A binder for this site must cover aromatic rings that lie among lysines, hydroxyls and backbone groups on a surface of strands and loops. Burying nonpolar surface is generally favorable, but a polar group that loses its water needs a new partner. The target is an (S)-ureidoglycine aminohydrolase cupin domain-containing protein from Mesangiospermae, possibly a single domain of it, and the binder is a helical miniprotein of 90 residues.

Target sequence: MASAFAFASGTSPSFLPSNSLKPKHSPLRRPLAPINIRSESMATEKLGIKVETNPSESKLSQLGVRQWPKWGCPPSKFPWTYSSKETCYLLEGKVKVYPEGSNDFVEINAGDLVEFPKGMSCTWEVSVAVDKHYKFE

Starting binder: MSERIRLILYFLRLVRAIKRMVERNADAREVRRLLMILIREFEEYFPGGKSARHFSANLEKSYGNEAAMMKLLDLFEHELERMLEEERRQ

Here is the predicted structure of the unmutated complex.
């Protein structure tokens, strides 16, 4: 089984699928709309890493994210090399990813859908325990 | 039961046994040795897979790092489960 830490479980989950849609920290329409307050989905690319913050639940469903295998780890620091593209969706966590050959990093957080490119070596510096769905090609 | 299914189940048992060793803080050198053997044997029976390259690329970096080792083992287990499902559909 995965580390007992990962399955001490209840670990994540105040996270709600429908949150991306409306309920809790949702917007107000103050005469309005902003659409949201729901954070709009925002996609950026830095150091070869693509990050989409708060993708819609319909996008997650379309991709099948919640059927992907899960993985997690406690706060820690470890190296990793992506032999193929990996896409992951963080349910919980706060991570600085430092690509090899760069003195800069990309931060990824709960609610992020992230793509790591094939061939990247990096170091993960985990400050809040990770719980994520992941898929590699 | 086909021979391929038997091999996949054999590797699943080995991966799961190694995961338990890591969880019980087994000597990292022994875990690494067993995983090297496992990956080599797996490649022999299922050559050219993306998974073996992924595991080989990360094995050395995972030495003495439980999180990296568990990530590697979880990925290996997931791939074996996918292969098993695929074989059983045929």
């Amino acid at each position: 089984m995965a580390s007992a830490f990962a399955f001490a479980s209840g670990t994540s989950p105040s996270f709600l699928p429908s949150n991306s849609l409306k309920p809790k920290h949702s917007p107000l329409r103050r005469p309005l709309a902003p659409i949201n307050i729901r954070s709009e989905s925002m996609a950026t690319e830095k150091l070869g890493i693509k990050v989409e913050t708060n993708p819609s639940e319909s996008k997650l469903s379309q991709l099948g994210v919640r059927q992907w295998p899960k993985w997690g780890c406690p706060p820690s620091k470890f190296p990793w090399t992506y032999s193929s593209k990996e896409t992951c969706y963080l349910l919980e966590g706060k991570v600085k990813v430092y690509p090899e050959g760069s003195n800069d990093f990309v931060e990824i957080n709960a609610g992020d859908l992230v793509e790591f490119p094939k061939g990247m070596s990096c170091t993960w510096e985990v400050s809040v325990a990770v719980d994520k769905h992941y898929k590699f090609e | 039961m086909s021979e391929r299914i038997r091999l996949i189940l054999y590797f699943l048992r080995l991966v799961r046994a190694i995961k338990r060793m890591v969880e019980r803080n087994a000597d990292a050198r022994e875990v690494r040795r067993l995983l090297m053997i496992l990956i080599r044997e797996f490649e022999e029976y299922f050559p050219g897979g993306k998974s073996a390259r992924h595991f080989s690329a990360n094995l050395e970096k995972s030495y003495g790092n439980e999180a990296a080792m568990m990530k590697l083992l979880d990925l290996f287990e997931h791939e074996l489960e996918r292969m098993l499902e695929e074989e059983r559909r045929q």

All structures and outcomes here come from computed interfaces, with no affinity measured. A script chooses the replacements, and each candidate is compared with the parent sequence, the best design up to that point.

## Candidate 1: position 54

H54F ranks lower than the starting binder. His54, on the binder's third helix, hydrogen-bonds to the target's Ser83 and rests against its Phe136. Phenylalanine offers a larger ring with no polar atoms, and the variant has no reliable placement on the target. Either the ring's shape or the missing bond could be responsible, and the parent sequence stays.

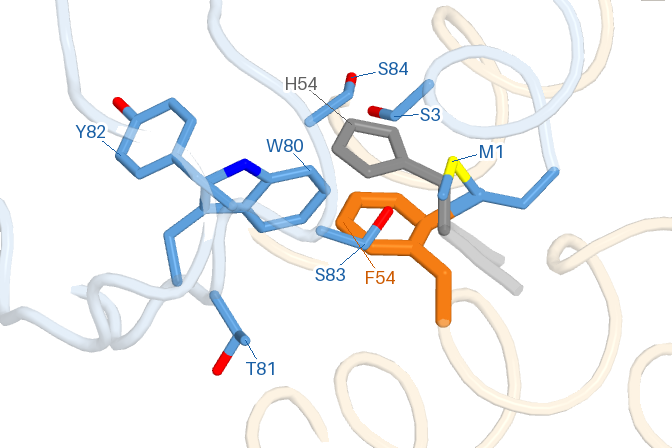
H54F, with the old side chain in gray, the new in orange, and target residues including Trp80, Tyr82 and Ser83 in blue. These views use one predicted model apiece and draw its polar contacts as dashes; the discussion ignores those that don't recur across predictions.

## Candidate 2: position 65

With N65M, the modelled interface deteriorates sharply. Asn65, in the binder loop between the third and fourth helices, hydrogen-bonds to the backbone of target Lys77 and lies against Phe78. Methionine cannot reproduce the amide's bonding, which may explain why no dependable complex emerges. Asparagine is kept.

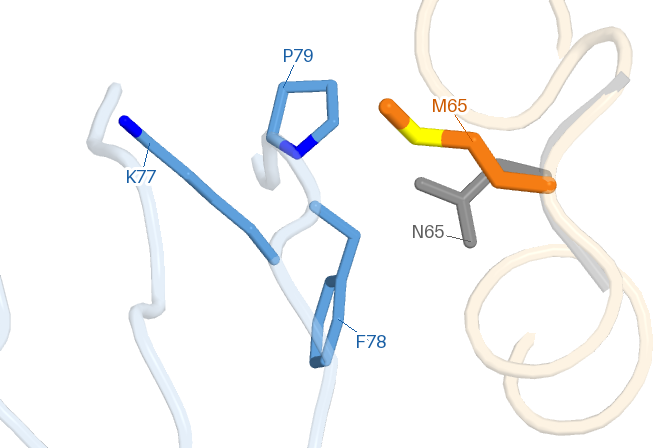
N65M laid onto the earlier complex, beside target Lys77, Phe78 and Pro79.

## Candidate 3: position 58

N58V is predicted to weaken binding greatly. From the third helix, binder Asn58 touches target Trp80 and Thr81 and hydrogen-bonds to the Thr81 backbone. Valine is similar in size but wholly nonpolar, and the binder's position becomes uncertain. The backbone group probably needs a polar partner, and the replacement is dropped.

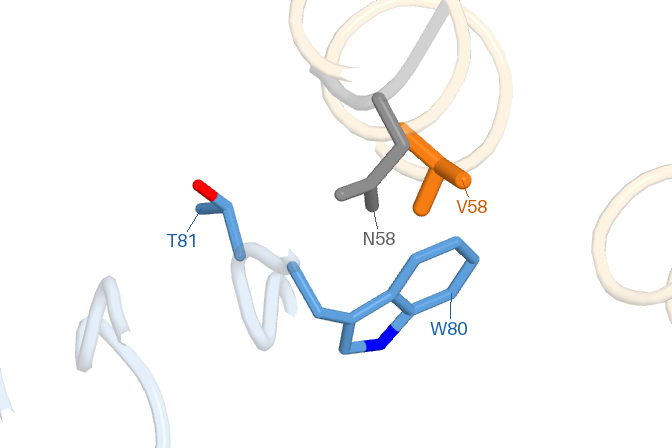
N58V superimposed on the earlier complex, with target Trp80 and Thr81.

## Candidate 4: position 58

N58W also ranks far lower. An indole might in principle stack on the target's Trp80, but it is much bulkier than asparagine and holds its hydrogen-bond donor elsewhere. No convincing arrangement is found, suggesting that extra surface cannot substitute for a small amide placed against Thr81. Asn58 remains.

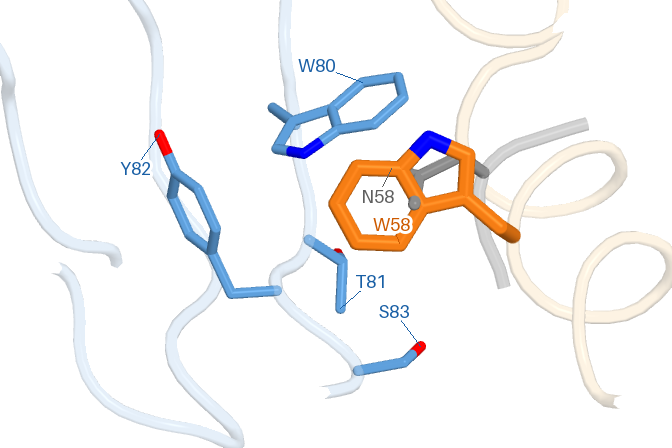
N58W laid onto the earlier complex, near target Trp80, Thr81, Tyr82 and Ser83.

## Candidate 5: position 68

A68D makes the modelled interface deteriorate severely. Ala68, on the binder's fourth helix, only grazes target Phe78 and Pro79. Aspartate would bring a charge beside these nonpolar rings, where shedding water is costly. That is a plausible cause, although the variant's placement is too uncertain to confirm it. Alanine stays.

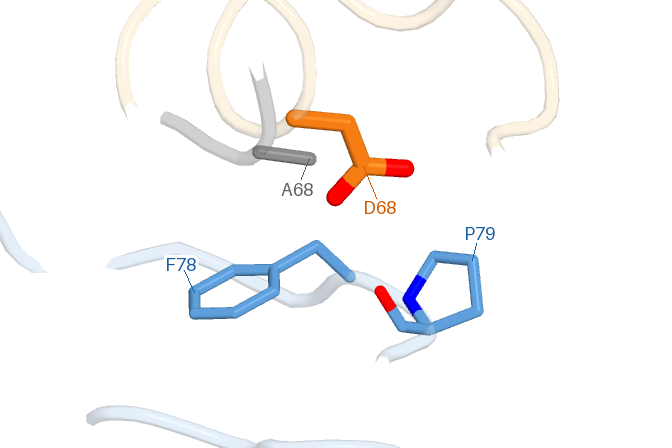
A68D beside target Phe78 and Pro79.

## Candidate 6: positions 57, 58, 65 and 68

Together, A57M, N58D, N65G and A68R rank far lower. The set removes the binder amides that bond to the backbone of target Thr81 and Lys77. It also enlarges Ala57, which brushes Thr81 and Ser83, and puts a charge near Phe78 and Pro79. No trustworthy complex results, and the blame cannot be apportioned. None of these replacements is retained.

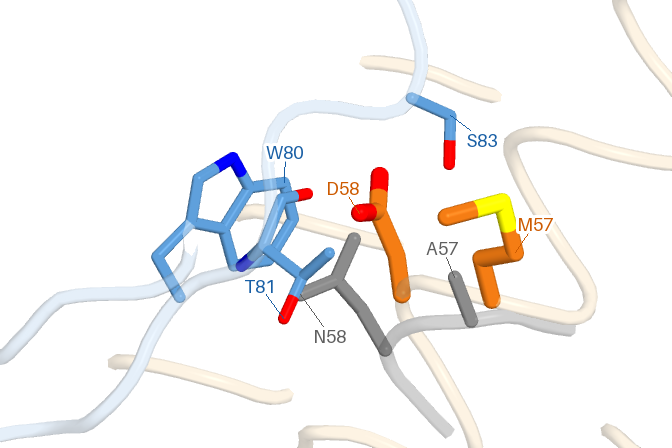
N58D and A57M overlaid on the earlier complex, with target Trp80, Thr81 and Ser83.

## Candidate 7: position 54

H54I is predicted to strengthen binding greatly. Isoleucine gives up histidine's hydrogen bond to target Ser83, keeps the contact with Phe136 and reaches Trp80, while binder Ala57 settles against Thr81. The bond is therefore dispensable, and phenylalanine's poorer showing more likely reflects shape: an aliphatic chain seems to fit these rings better. This candidate becomes the parent sequence.

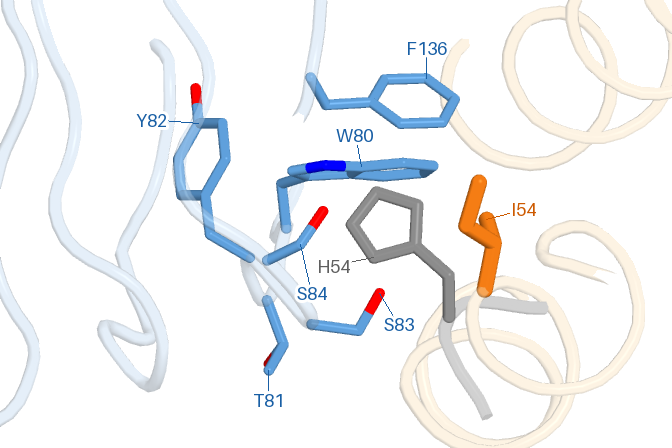
H54I among target Trp80, Ser83 and Phe136.

## Candidate 8: position 78

With H78N, the modelled interface improves markedly. His78, on the binder's fourth helix, leans on target Pro69, whereas asparagine hydrogen-bonds to the Lys70 backbone and to Tyr134. An amide can both donate and accept, which appears to suit this polar spot. The binder shifts, bringing its Leu75 against target Trp71 and drawing its Ala57 off Thr81. H78N joins H54I in the parent sequence.

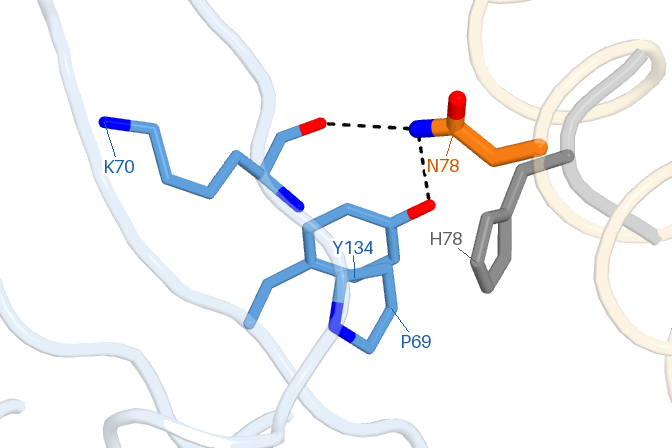
H78N with target Pro69, Lys70 and Tyr134.

## Candidate 9: position 75

L75F ranks lower. Binder Leu75, on the fourth helix, nestles among target Trp71, Trp80, Tyr134 and Phe136, and phenylalanine keeps only Phe136. The binder moves so that its Ile54 meets Trp80 and its Ala57 meets Thr81, without making up the loss. A rigid ring apparently fits this aromatic cluster less well than leucine, which is retained.

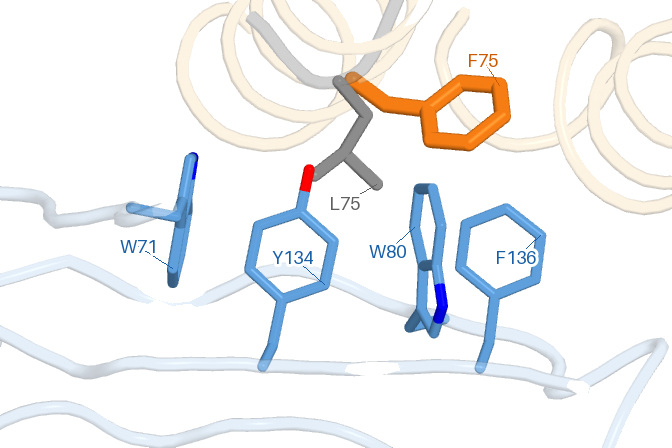
L75F amid target Trp71, Trp80, Tyr134 and Phe136.

## Candidate 10: position 58

N58Y is predicted to weaken binding substantially, and leaves no well-defined complex. Tyrosine can hydrogen-bond, but its hydroxyl probably lies too far out to replace the bond from binder Asn58 to the target's Thr81 backbone. As with valine and tryptophan, the amide's geometry seems hard to imitate. The parent sequence stands.

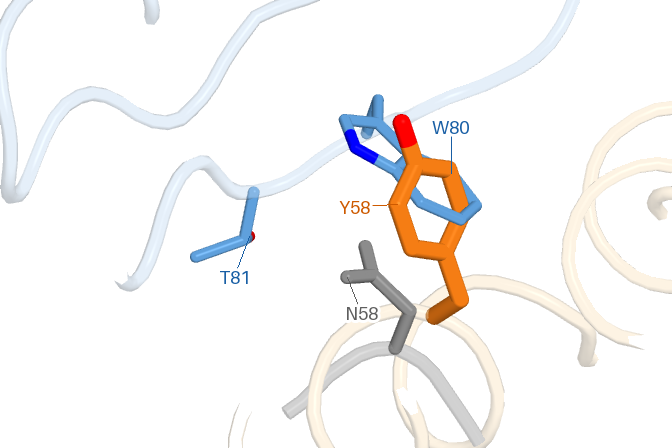
N58Y laid onto the earlier complex, next to target Trp80 and Thr81.

## Candidate 11: position 54

I54M leaves the ranking about level. In the current parent sequence, Ile54 rests on target Phe136; methionine lies on Trp80 instead. As the binder adjusts, its Lys50 bonds to the Phe136 backbone and its Ala57 touches Thr81. Either aliphatic side chain appears to serve here, and isoleucine is kept.

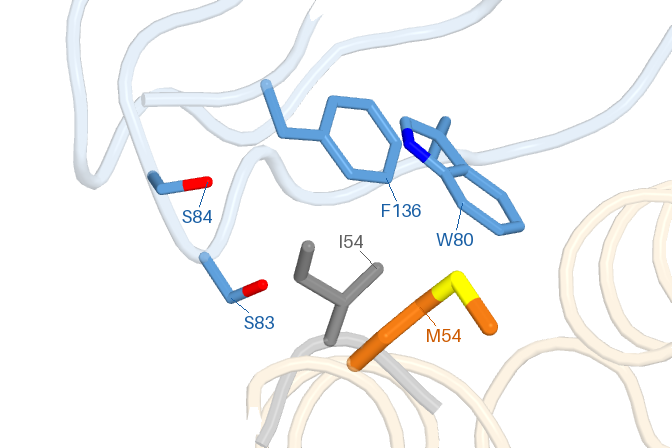
I54M near target Trp80, Ser83, Ser84 and Phe136.

## Candidate 12: positions 23, 57, 61 and 89

The combination E23R, A57V, K61V and R89A ranks higher. On the third helix, Val57 sits against target Thr81, which alanine hardly reached, and Val61 adds Trp80 to the Pro79 contact that lysine made. The binder shifts, and its Asn58 loses packing against Thr81 but keeps the backbone bond.

Binder positions 23 and 89 make no lasting target contact before or after. Closer nonpolar packing by the valines is thus a reasonable explanation, though no replacement is tested alone. All four enter the parent sequence.

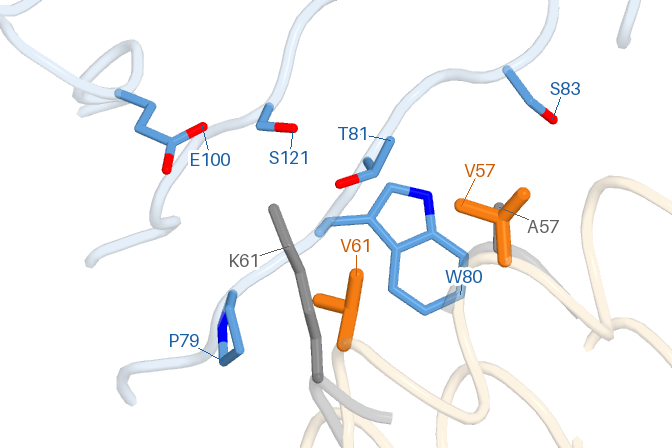
K61V and A57V with target Pro79, Trp80, Thr81 and Ser83.

## Candidate 13: positions 50, 67, 71 and 74

Under K50R, A67G, K71R and D74N, the modelled interface deteriorates badly. In the parent sequence, Lys50 bonds to the backbone of target Glu137, Ala67 touches Phe78, and Asp74 hydrogen-bonds to Trp71. Binder Lys71 lies across Trp71, Phe78 and Trp80, despite the like charge of target Lys132 nearby.

The replacements look conservative, yet glycine can loosen a helix, arginine has a broader tip, and asparagine lacks aspartate's charge. With no credible placement to inspect, the cause is unresolved, and the set is discarded.

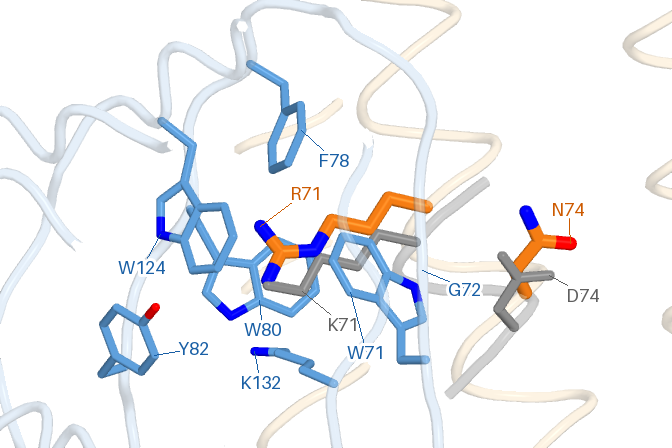
K71R and D74N near target Trp71, Phe78, Trp80 and Lys132.

## Candidate 14: position 69

M69L ranks about the same. Neither side chain at this fourth-helix position engages the target steadily. Binder Leu72 loses its contact with target Trp80, at no evident cost. The exchange preserves nonpolar character and is not carried forward.

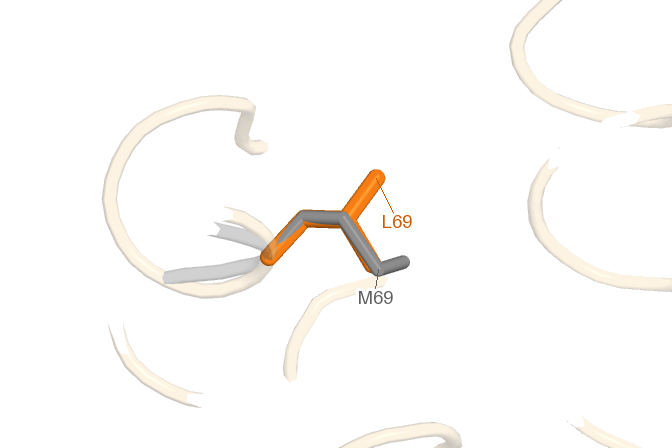
M69L, with no target residue close enough to draw.

## Candidate 15: position 37

I37E leaves the modelled interface essentially unchanged. Position 37, on the binder's second helix, has no persistent target contact as isoleucine or glutamate, which probably explains why a new charge matters so little. Isoleucine stays.

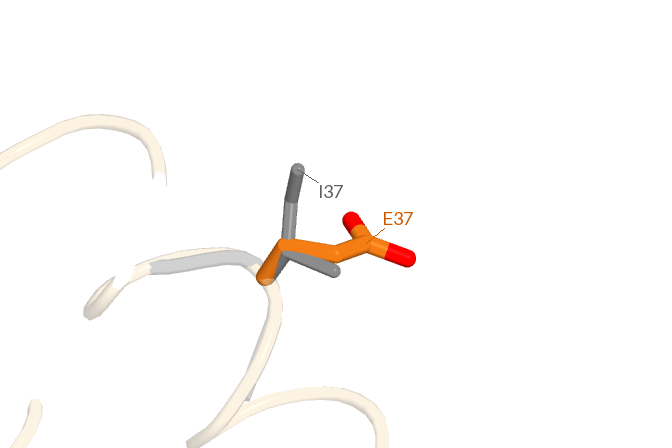
I37E, too far from the target for any of its residues to be drawn.

## Candidate 16: position 14

L14E has little predicted effect on binding. This first-helix position also lies away from the target in both versions. An unchanged interface says little about what the charge would do to the binder's own folding, and leucine is kept.

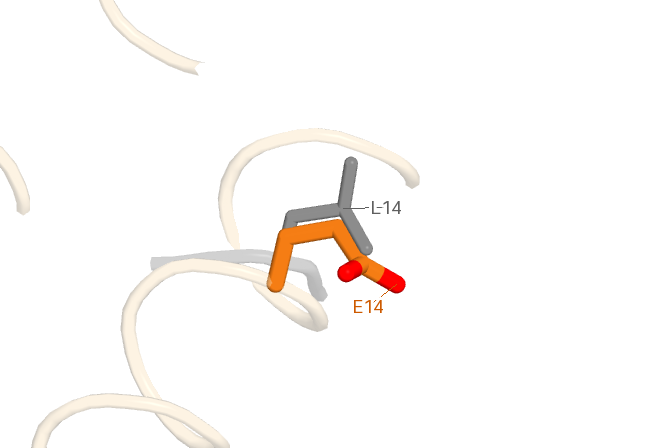
L14E, with no target residue within drawing range.

## Candidate 17: positions 65, 67, 71 and 74

N65V, A67K, K71M and D74N together rank far lower, with no reliable complex. Valine removes the binder's bond to the target's Lys77 backbone, and lysine puts bulk and charge beside Phe78. Methionine would relieve any repulsion from target Lys132, but that benefit, if present, is outweighed. D74N again alters the partner of target Trp71, though it is never isolated. The parent sequence is unchanged.

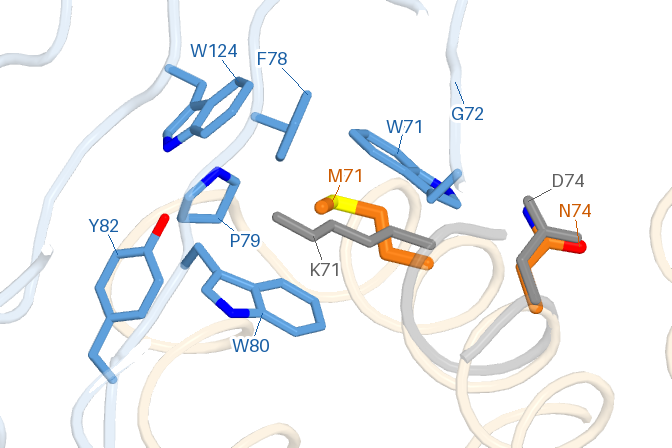
K71M and D74N laid onto the earlier complex, with target Trp71, Phe78 and Trp80.

## Candidate 18: positions 31, 50, 59 and 62

With V31I, K50S, L59A and S62A, the ranking holds roughly steady. Serine at position 50, on the third helix, loses lysine's packing and backbone bond with target Glu137, while the other positions have no stable target contact. The Glu137 interaction therefore looks expendable, at least in this combination. The set is not adopted.

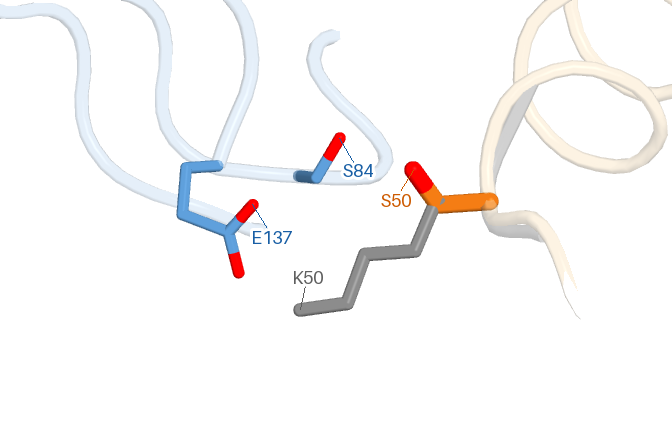
K50S near target Ser84 and Glu137.

## Candidate 19: position 75

L75F, now made in the parent sequence carrying Val57 and Val61, is predicted to weaken binding greatly. Phenylalanine keeps leucine's contacts with target Tyr134 and Phe136 but loses Trp71 and Trp80. Both tryptophans are lost in either background, supporting the inference that leucine's shape matters. Leu75 stays.

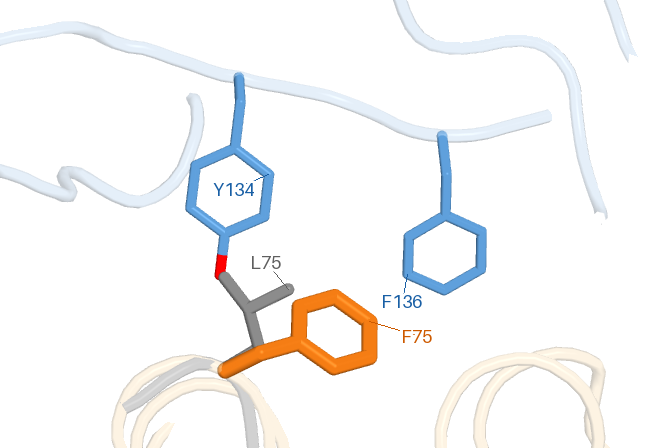
L75F beside target Tyr134 and Phe136, with the old binder laid onto the new arrangement.

## What the target asks of a binder

The best design is candidate 12, which carries E23R, H54I, A57V, K61V, H78N and R89A. It ranks far higher than the start, and its interface is predicted with confidence.

Final binder: MSERIRLILYFLRLVRAIKRMVRRNADAREVRRLLMILIREFEEYFPGGKSARIFSVNLEVSYGNEAAMMKLLDLFENELERMLEEERAQ

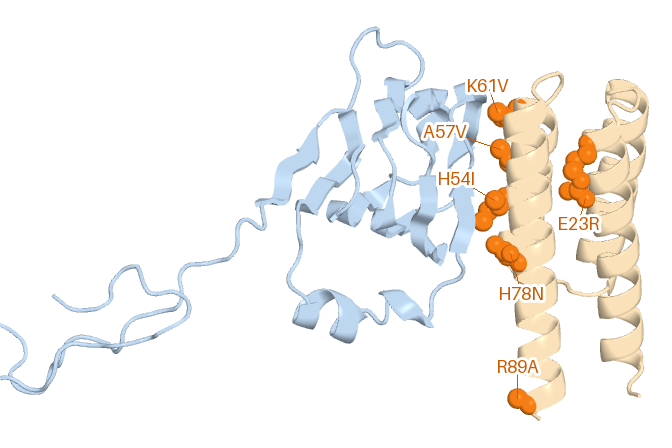
The final complex, with the target in pale blue, the binder in pale orange, and side chains that differ from the start as orange spheres.

The predictions favor aliphatic side chains against the target's aromatic rings: isoleucine or methionine at binder position 54, and leucine at 75. Valines at 57 and 61 cover target Pro79, Trp80 and Thr81, though they are supported only as part of a group. Beside target Phe78, the favored design keeps alanine at 67 and 68.

They also favor small amides where the target offers backbone partners, with binder Asn58 bonding to Thr81, Asn65 to Lys77, and Asn78 to Lys70 as well as Tyr134. Binder Lys71 and Asp74, against target Trp71, are prudent to keep, although their separate contributions are unknown. Lys50 and the positions away from the site appear more tolerant.

The changes to avoid, on these predictions, are phenylalanine at 54 or 75, a charge at 68, and nonpolar or aromatic substitutes for the asparagines at 58 and 65.